# Tuning a minibinder against a DUF1330 protein

The starting design is a 93-residue minibinder that the model cannot place with any confidence on its target, a DUF1330 domain-containing protein from Halopseudomonas. Every structure and binding effect described here comes from computation, not measurement.

Target sequence: MPSLDSSASQIKTLSDKVPADAAIQMLNLLRFNAHGEYPSGTDAHPCSGRDAYARYLRAVADSMAAVGAHIRLQSRVLHTLIAPQGEQWDEVLVFEFPSLAAFLSLLEDEQYKEAAVHRTAALMDSRLVCTTEA

Starting design: QPKLKDLEYIRRYLKKQAEKNPAARIDYIAFDYFYDDVKRALKKSGDKDKNSVNFSDFSKADAKFFEDMYSRFIKPGKEFFKSESASSLFSSQ

This is the structural model for those sequences.
Amino acid sequence: MPSLDSSASQIKTLSDKVPADAAIQMLNLLRFNAHGEYPSGTDAHPCSGRDAYARYLRAVADSMAAVGAHIRLQSRVLHTLIAPQGEQWDEVLVFEFPSLAAFLSLLEDEQYKEAAVHRTAALMDSRLVCTTEA
Amino acid sequence: QPKLKDLEYIRRYLKKQAEKNPAARIDYIAFDYFYDDVKRALKKSGDKDKNSVNFSDFSKADAKFFEDMYSRFIKPGKEFFKSESASSLFSSQ
Repeated sequence: MPSLDSSASQIKTLSDKVPADAAIQMLNLLRFNAHGEYPSGTDAHPCSGRDAYARYLRAVADSMAAVGAHIRLQSRVLHTLIAPQGEQWDEVLVFEFPSLAAFLSLLEDEQYKEAAVHRTAALMDSRLVCTTEA
Repeated sequence: QPKLKDLEYIRRYLKKQAEKNPAARIDYIAFDYFYDDVKRALKKSGDKDKNSVNFSDFSKADAKFFEDMYSRFIKPGKEFFKSESASSLFSSQ
């Protein structure tokens, strides 16, 4: 089942489960559209879904840096070896944040929220998993 | 029974509380995402006259989250001191 956006209950649960002072890693599994799916009437140059996601990353780079986030891993998927039938991924992207508070500050950032048009255009499916060091 | 206007009132209220009280930030962020989910569901349905929240469109946990927020901010007895927009939240559909 495709999943592209956070839900209210999951955001509340995240705040209950994450230790206040722990650095966290936000692991993204990404599946790109073949072509960027921008709203009609958008003056966007045609591009692949992967290119639309690159636009997203450029649009949020300053917001990410401002909260102390950085890319810990960005890798192209060669094969999804174990998954339910039909589940496919194109990229793994891991951002590290110094704390939950840093991540929440990003969620409130207007430039980050405005950049969502590129992410929505780029993605056919995604997973976002919050982890910390074992 | 809850209307999109109820959500707009609660969202604006929580935004103001988050500006004054850092502990309220998580409620605002979560509710803002819920508000966006409702707007998407209404747009997807194509029913332009439908402004009511349909809990069947949402998970049990998200519906519970909203019900808790609604009961907290839409209480009898407090409504007569609220702004004009708060009054509109309790207007008949």

Each candidate adds mutations to the best binder so far, called the parent, and is compared with it.

## I29->L + D37->W

Q: What do a reshaped aliphatic side chain and a new tryptophan do on binder helix 2?

A: This candidate is less likely to bind, by the model. Like the parent, it has no reliable pose, so contacts cannot explain the decline.

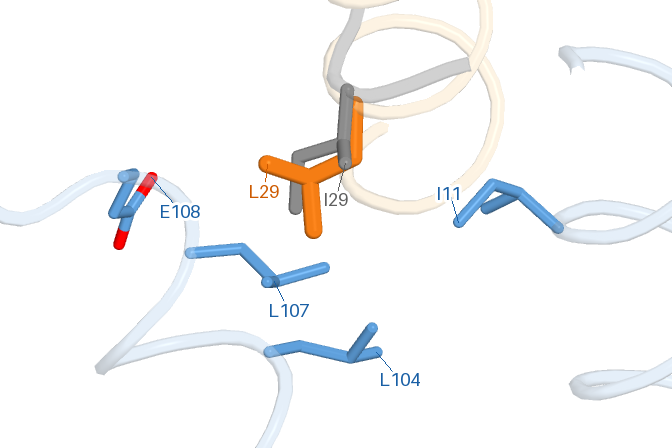
I29->L near target I11, L104, L107 and E108, with the old side chain gray, the new one orange and the target's residues blue. These views use one predicted model apiece and draw its polar contacts as dashes; the text counts only contacts that most of the models share.

## R25->Q + Y28->F + R40->Y + D62->I

Q: What happens when three charges and a hydroxyl are removed?

A: The set is predicted to weaken binding. The binder's placement stays uncertain, and no single mutation can be blamed.

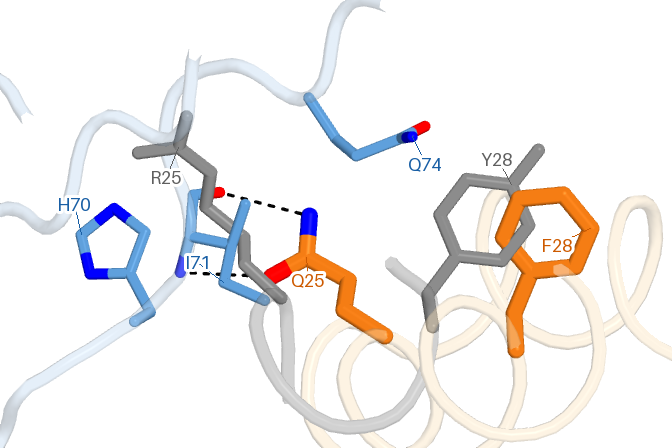
R25->Q + Y28->F near target H70, I71 and Q74, with the old binder overlaid on the new pose.

## I29->V + D32->S + Y33->V + R40->K

Q: How does helix 2 fare with smaller side chains?

A: Predicted binding is about the same, so the parent stays. A pose does emerge, however. Binder V29 nestles against target I11, L104, L107 and E108, a mostly hydrophobic patch contributed by two helices. Binder V33 touches target S7 and I11, while S32 and K40 make no lasting contact.

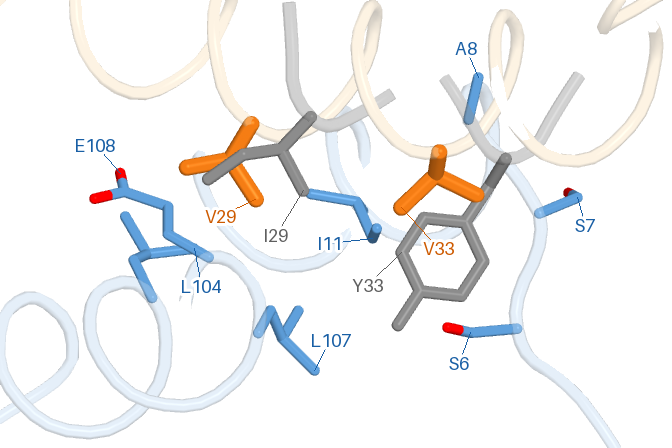
I29->V + Y33->V beside target S7, I11, L104, L107 and E108.

## R25->M + D27->E + F34->W + R40->K

Q: What about methionine at 25, alongside three conservative swaps?

A: These mutations are expected to hurt. Neither parent nor candidate settles on the target, leaving the reason unclear.

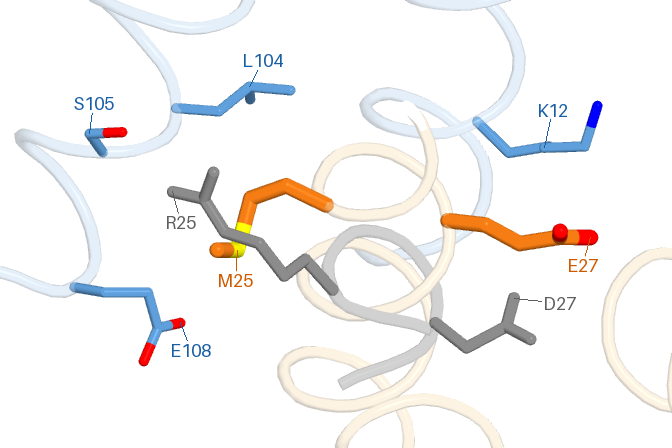
R25->M + D27->E near target K12, L104, S105 and E108.

## A30->P + D62->A

Q: What follows from proline in helix 2 and alanine in helix 3?

A: The model makes this pair less likely to bind, again without a dependable pose. Proline lacks the backbone hydrogen that a helix needs, so it may distort helix 2, though it is not tested alone.

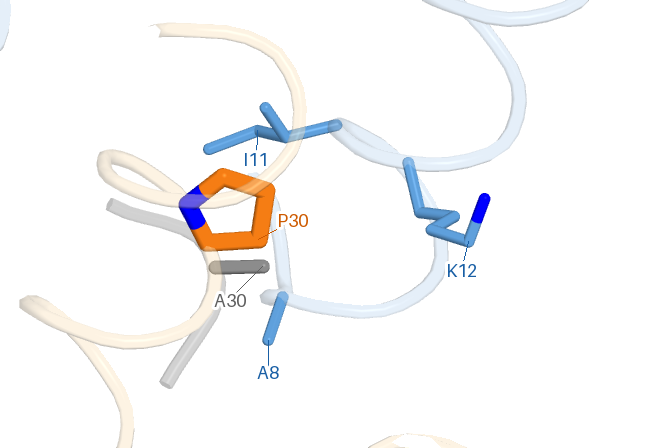
A30->P near target A8, I11 and K12.

## I29->F + Y33->L + R40->M + D62->N

Q: How does a more hydrophobic helix 2 perform, with one acid neutralized elsewhere?

A: Binding is predicted to weaken, and no clear interface forms. Extra hydrophobicity is apparently not enough to position this binder.

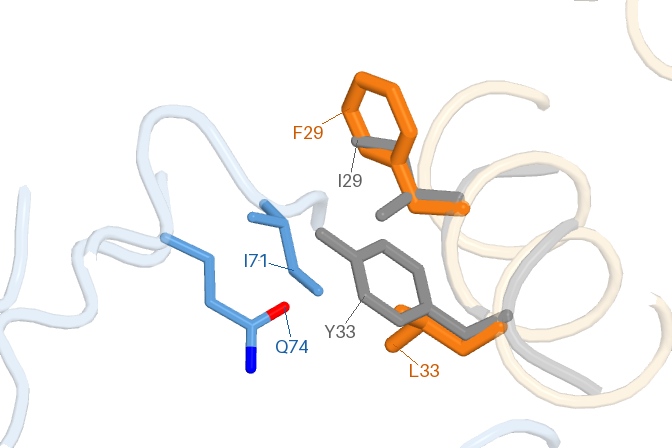
I29->F + Y33->L near target I71 and Q74, with the old binder superimposed on the new pose.

## R25->L + I29->V + S52->E + Q93->N

Q: What do leucine and valine a helical turn apart do, together with two loop mutations?

A: This combination is predicted to strengthen binding and becomes the parent. The binder now has a defined seat, with V29 against target I11, L104, L107 and E108, and L25 against target A101 and L104. The loop residues E52 and N93 form no stable contacts.

Valine at 29 has now appeared in both candidates with a clear pose. Leucine at 25 plausibly extends its nonpolar footprint, although neither mutation is isolated.

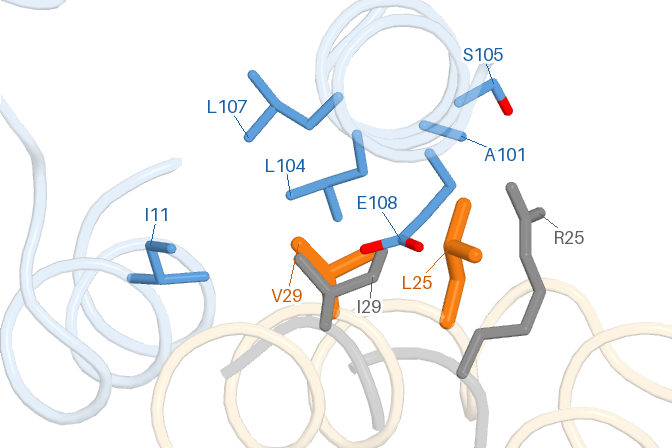
I29->V + R25->L beside target I11, A101, L104, L107 and E108.

## P22->E + Y28->L

Q: What comes of replacing a proline and a tyrosine on helix 2?

A: The pair is expected to help greatly, and both mutations are carried forward. Binder E22 rests on target A101, where proline had no steady contact. Binder L28 still packs against target E108 but gives up the tyrosine's hydrogen bond to it.

The surroundings shift too. On binder helix 1, R11 gains a salt bridge to target E108, and K15 gains one to target E110. Binder Y33 trades target L107 for S7, and binder I26 leaves target I11 and K12. Removing the tyrosine may free E108 to pair with arginine, but the benefit cannot be divided between the two mutations.

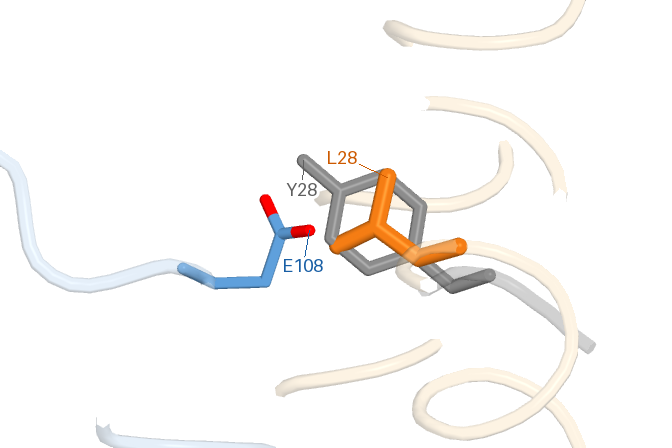
Y28->L next to target E108.

## L28->H + D32->N + F34->V + D62->T

Q: How does the interface respond to changes on both helices 2 and 3?

A: Predicted binding weakens sharply, and the pose dissolves. In the parent, binder L28 packs on target E108, D32 pairs with target K113, and F34 just grazes target A8. Binder D62 hydrogen-bonds to target S9, including its backbone. Threonine is uncharged and shaped differently, so it may miss those bonds, but any of the four mutations could contribute.

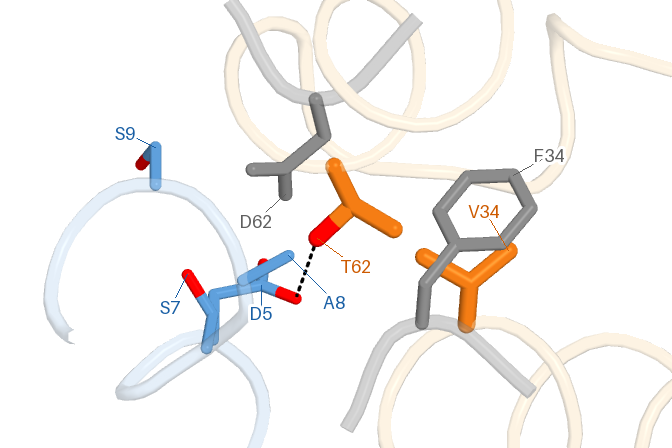
D62->T + F34->V near target D5, S7, A8 and S9.

## L25->I + L28->F + V29->F + F65->Y

Q: What is the effect of more aromatic bulk, plus isoleucine at 25?

A: By the model, this candidate is far less likely to bind. It has no trustworthy pose. All four original residues touch the target in the parent, including binder F65 on target A8 and K12. One plausible problem is a phenyl ring crowding the central spot where valine fits.

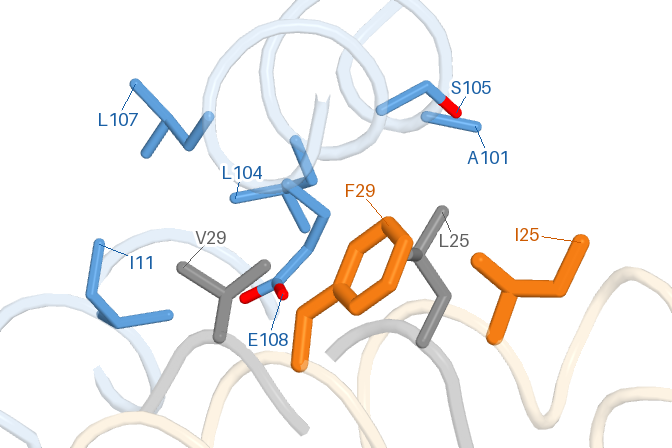
V29->F + L25->I near target I11, A101, L104, L107 and E108.

## Y33->M + F65->S

Q: What happens when two aromatic rings give way to methionine and serine?

A: The swap is expected to hurt badly. Binder M33 keeps the tyrosine's contacts with target S6, S7 and I11, and adds A8. Binder S65, however, loses the phenylalanine's hold on target A8 and K12, and binder R72 ends up near the similarly positive target K12. The contacts point toward position 65, where a ring can cover both an alanine and the hydrocarbon stem of a lysine.

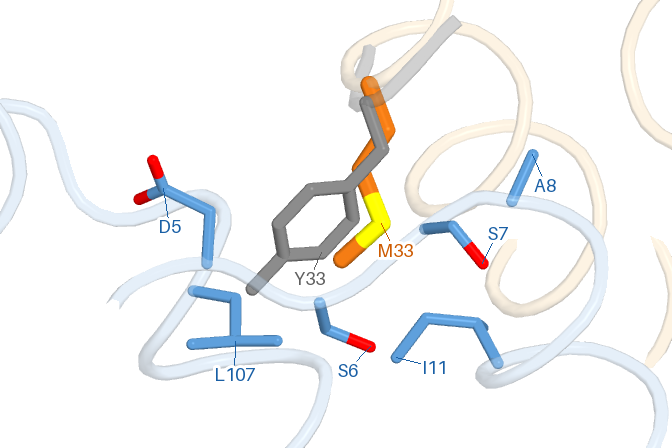
Y33->M beside target S6, S7, A8 and I11.

## D27->Y + A30->G

Q: How do tyrosine and glycine behave at these two helix 2 positions?

A: A large loss of binding is predicted, and the binder no longer docks convincingly. The parent's D27 forms a salt bridge with target K12, while its A30 tucks against target A8, I11 and K12. Tyrosine cannot supply the charge, and glycine removes the methyl group and tends to loosen helices. Either could explain the result.

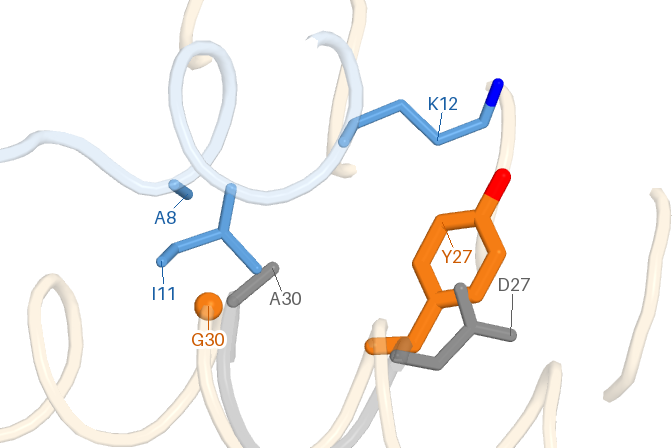
A30->G + D27->Y near target A8, I11 and K12.

## I26->V + F31->M + A63->V + E79->K

Q: What does trimming one contact residue do, along with three mutations off the interface?

A: The result is more likely to bind, by the model, and becomes the new parent. Binder V26 touches target S15 and L104, just as isoleucine did. Positions 31, 63 and 79 have no persistent target contact before or after, and binder R11 loses its salt bridge to target E108. The contacts do not account for this gain, though they suggest that bridge is dispensable.

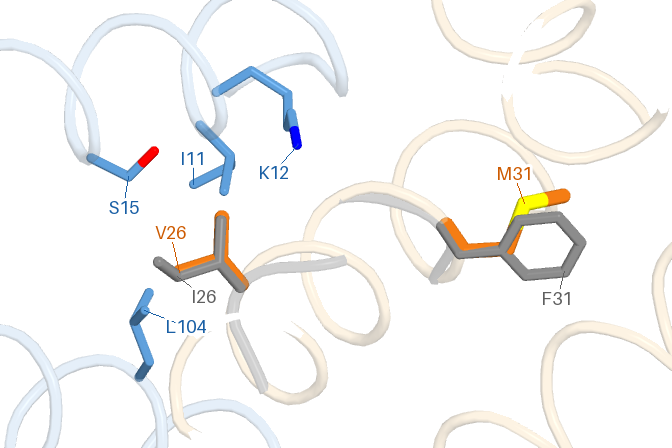
I26->V + F31->M with target I11, K12, S15 and L104.

## E19->K + D32->S

Q: What follows when two acids become a lysine and a serine?

A: Predicted binding barely moves, and the parent is retained. Binder D32 is attracted to target K113 but sits close to the negative target E108. Serine gives up both interactions and hydrogen-bonds to E108 instead, which may be an even trade. Position 19 has no steady target contact in either form.

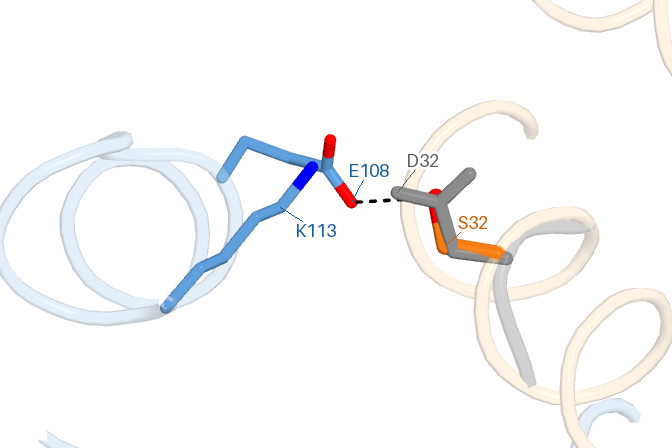
D32->S beside target E108 and K113.

## K15->I + E22->Q + V26->Q + F65->V

Q: How does the design take mutations across all three contacting helices?

A: Together they are predicted to weaken binding severely, leaving no confident placement. Binder I15 cannot reproduce the lysine's salt bridge to target E110. Glutamine at 26 brings a polar group to a position that packed on target S15 and L104, and valine at 65 offers less surface than a ring. These possible costs cannot be separated from the change at 22, which touches target A101 in the parent.

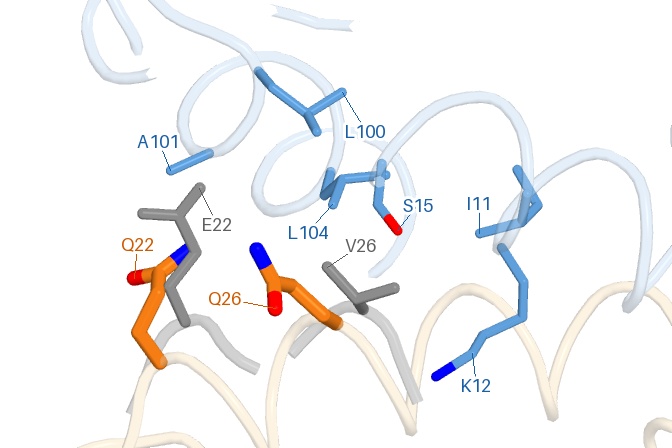
V26->Q + E22->Q near target S15, A101 and L104, with the variant overlaid on the parent's pose.

## L25->Y + L28->I

Q: What if two leucines become tyrosine and isoleucine?

A: This is expected to hurt considerably. Binder Y25 lies against target S105 and E108, abandoning leucine's nonpolar partners, A101 and L104. Binder I28 still touches target E108, and binder V26 picks up target K12. The lost hydrophobic packing at 25 looks the likelier cause, although the shape of residue 28 may matter too.

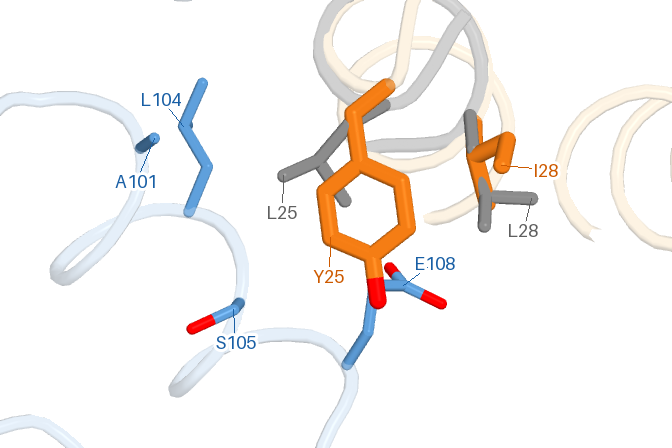
L25->Y + L28->I beside target A101, L104, S105 and E108.

## L25->R + V29->W

Q: How do arginine and tryptophan fare at the hydrophobic patch?

A: The model rates this candidate much less likely to bind, despite several new contacts. Binder R25 keeps target L104, hydrogen-bonds to S105 and the backbone of A101, and forms a salt bridge with E108. Binder W29 keeps target I11, L104 and L107, and reaches L14 and F103 while losing E108.

Elsewhere, binder F34 gains target A8, and binder R11 moves away from the like-charged target K113. But binder K15 loses target E110, and binder E22 loses target A101. The larger side chains may shift the binder out of its preferred seat.

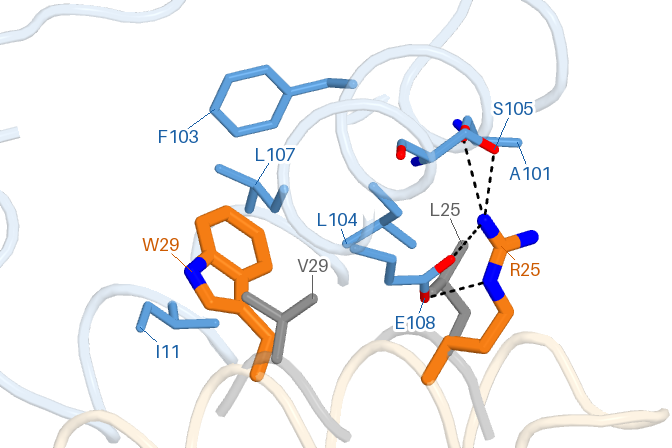
V29->W + L25->R among target I11, A101, F103, L104, S105, L107 and E108.

## D32->N + F65->W

Q: What do an amide at 32 and a larger ring at 65 change?

A: They are expected to make little difference, and are not kept. Like serine earlier, binder N32 exchanges aspartate's mixed charge interactions for a hydrogen bond to target E108. Binder W65 covers target A8 and K12 as phenylalanine does. Binder F34 gains target A8, while binder L25, V29 and A30 slip off target A101, E108 and K12, respectively. Both positions seem to have some latitude.

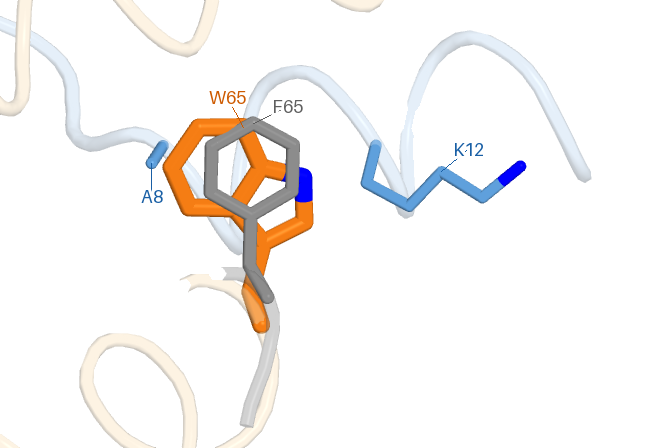
F65->W against target A8 and K12.

## D27->E + L28->F + D32->N + D62->N

Q: What happens when three aspartates become close relatives and 28 turns aromatic?

A: Predicted binding falls steeply. Binder E27 keeps the negative charge yet loses the salt bridge to target K12, suggesting that side-chain length matters here. Binder F28 still packs on target E108, N32 hydrogen-bonds to E108, and N62 preserves the bonds to target S9. Binder R11 again leaves target K113, but binder K15 loses target E110 and binder A30 loses target K12. The broken salt bridges are plausible causes, with no single mutation isolated.

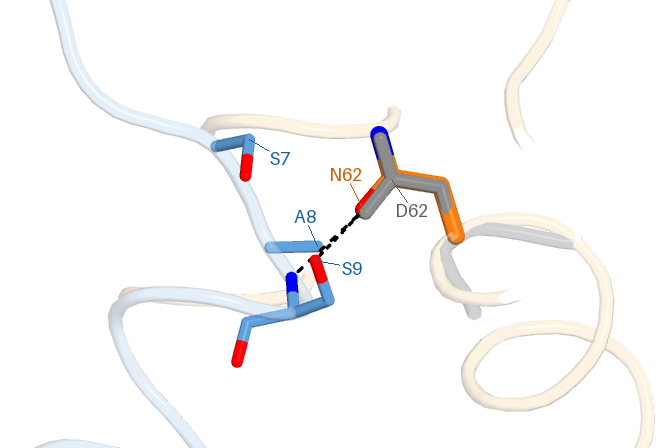
D62->N beside target S7, A8 and S9.

## The best design

The best design carries R25->L + I29->V + S52->E + Q93->N, then P22->E + Y28->L, then I26->V + F31->M + A63->V + E79->K. It has a confidently modelled interface and is predicted to bind far better than the start.

Final sequence: QPKLKDLEYIRRYLKKQAEKNEAALVDLVAMDYFYDDVKRALKKSGDKDKNEVNFSDFSKADVKFFEDMYSRFIKPGKKFFKSESASSLFSSN

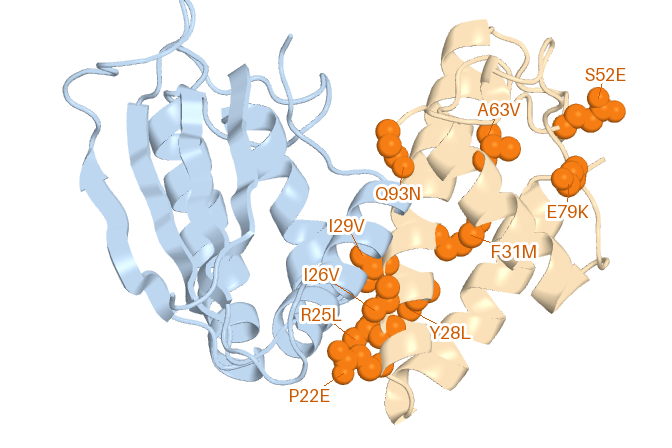
The final complex, with the target pale blue, the binder pale orange and side chains that differ from the start as orange spheres.

## What this target wants

The predictions favor a helix with compact nonpolar side chains laid across target A8, I11, A101, L104 and L107. Binder L25, V26, V29 and A30 form that face, flanked by E22 on target A101, L28 on target E108, and Y33 on target S6, S7 and I11. On helix 3, they favor a large ring at 65, phenylalanine or tryptophan, over target A8 and K12.

Around this core, the favored design pairs binder D27 with target K12 and binder K15 with target E110, and places a hydrogen-bonding residue at 62 beside target S9. Position 32 appears flexible, accepting aspartate, serine or asparagine.

Most mutations were tested in groups, so the cautions are inferences. The predictions argue against aromatic bulk at 25, 28 or 29, arginine at 25, glycine or proline at 30, a small residue at 65, and replacing the aspartate at 27, even with glutamate.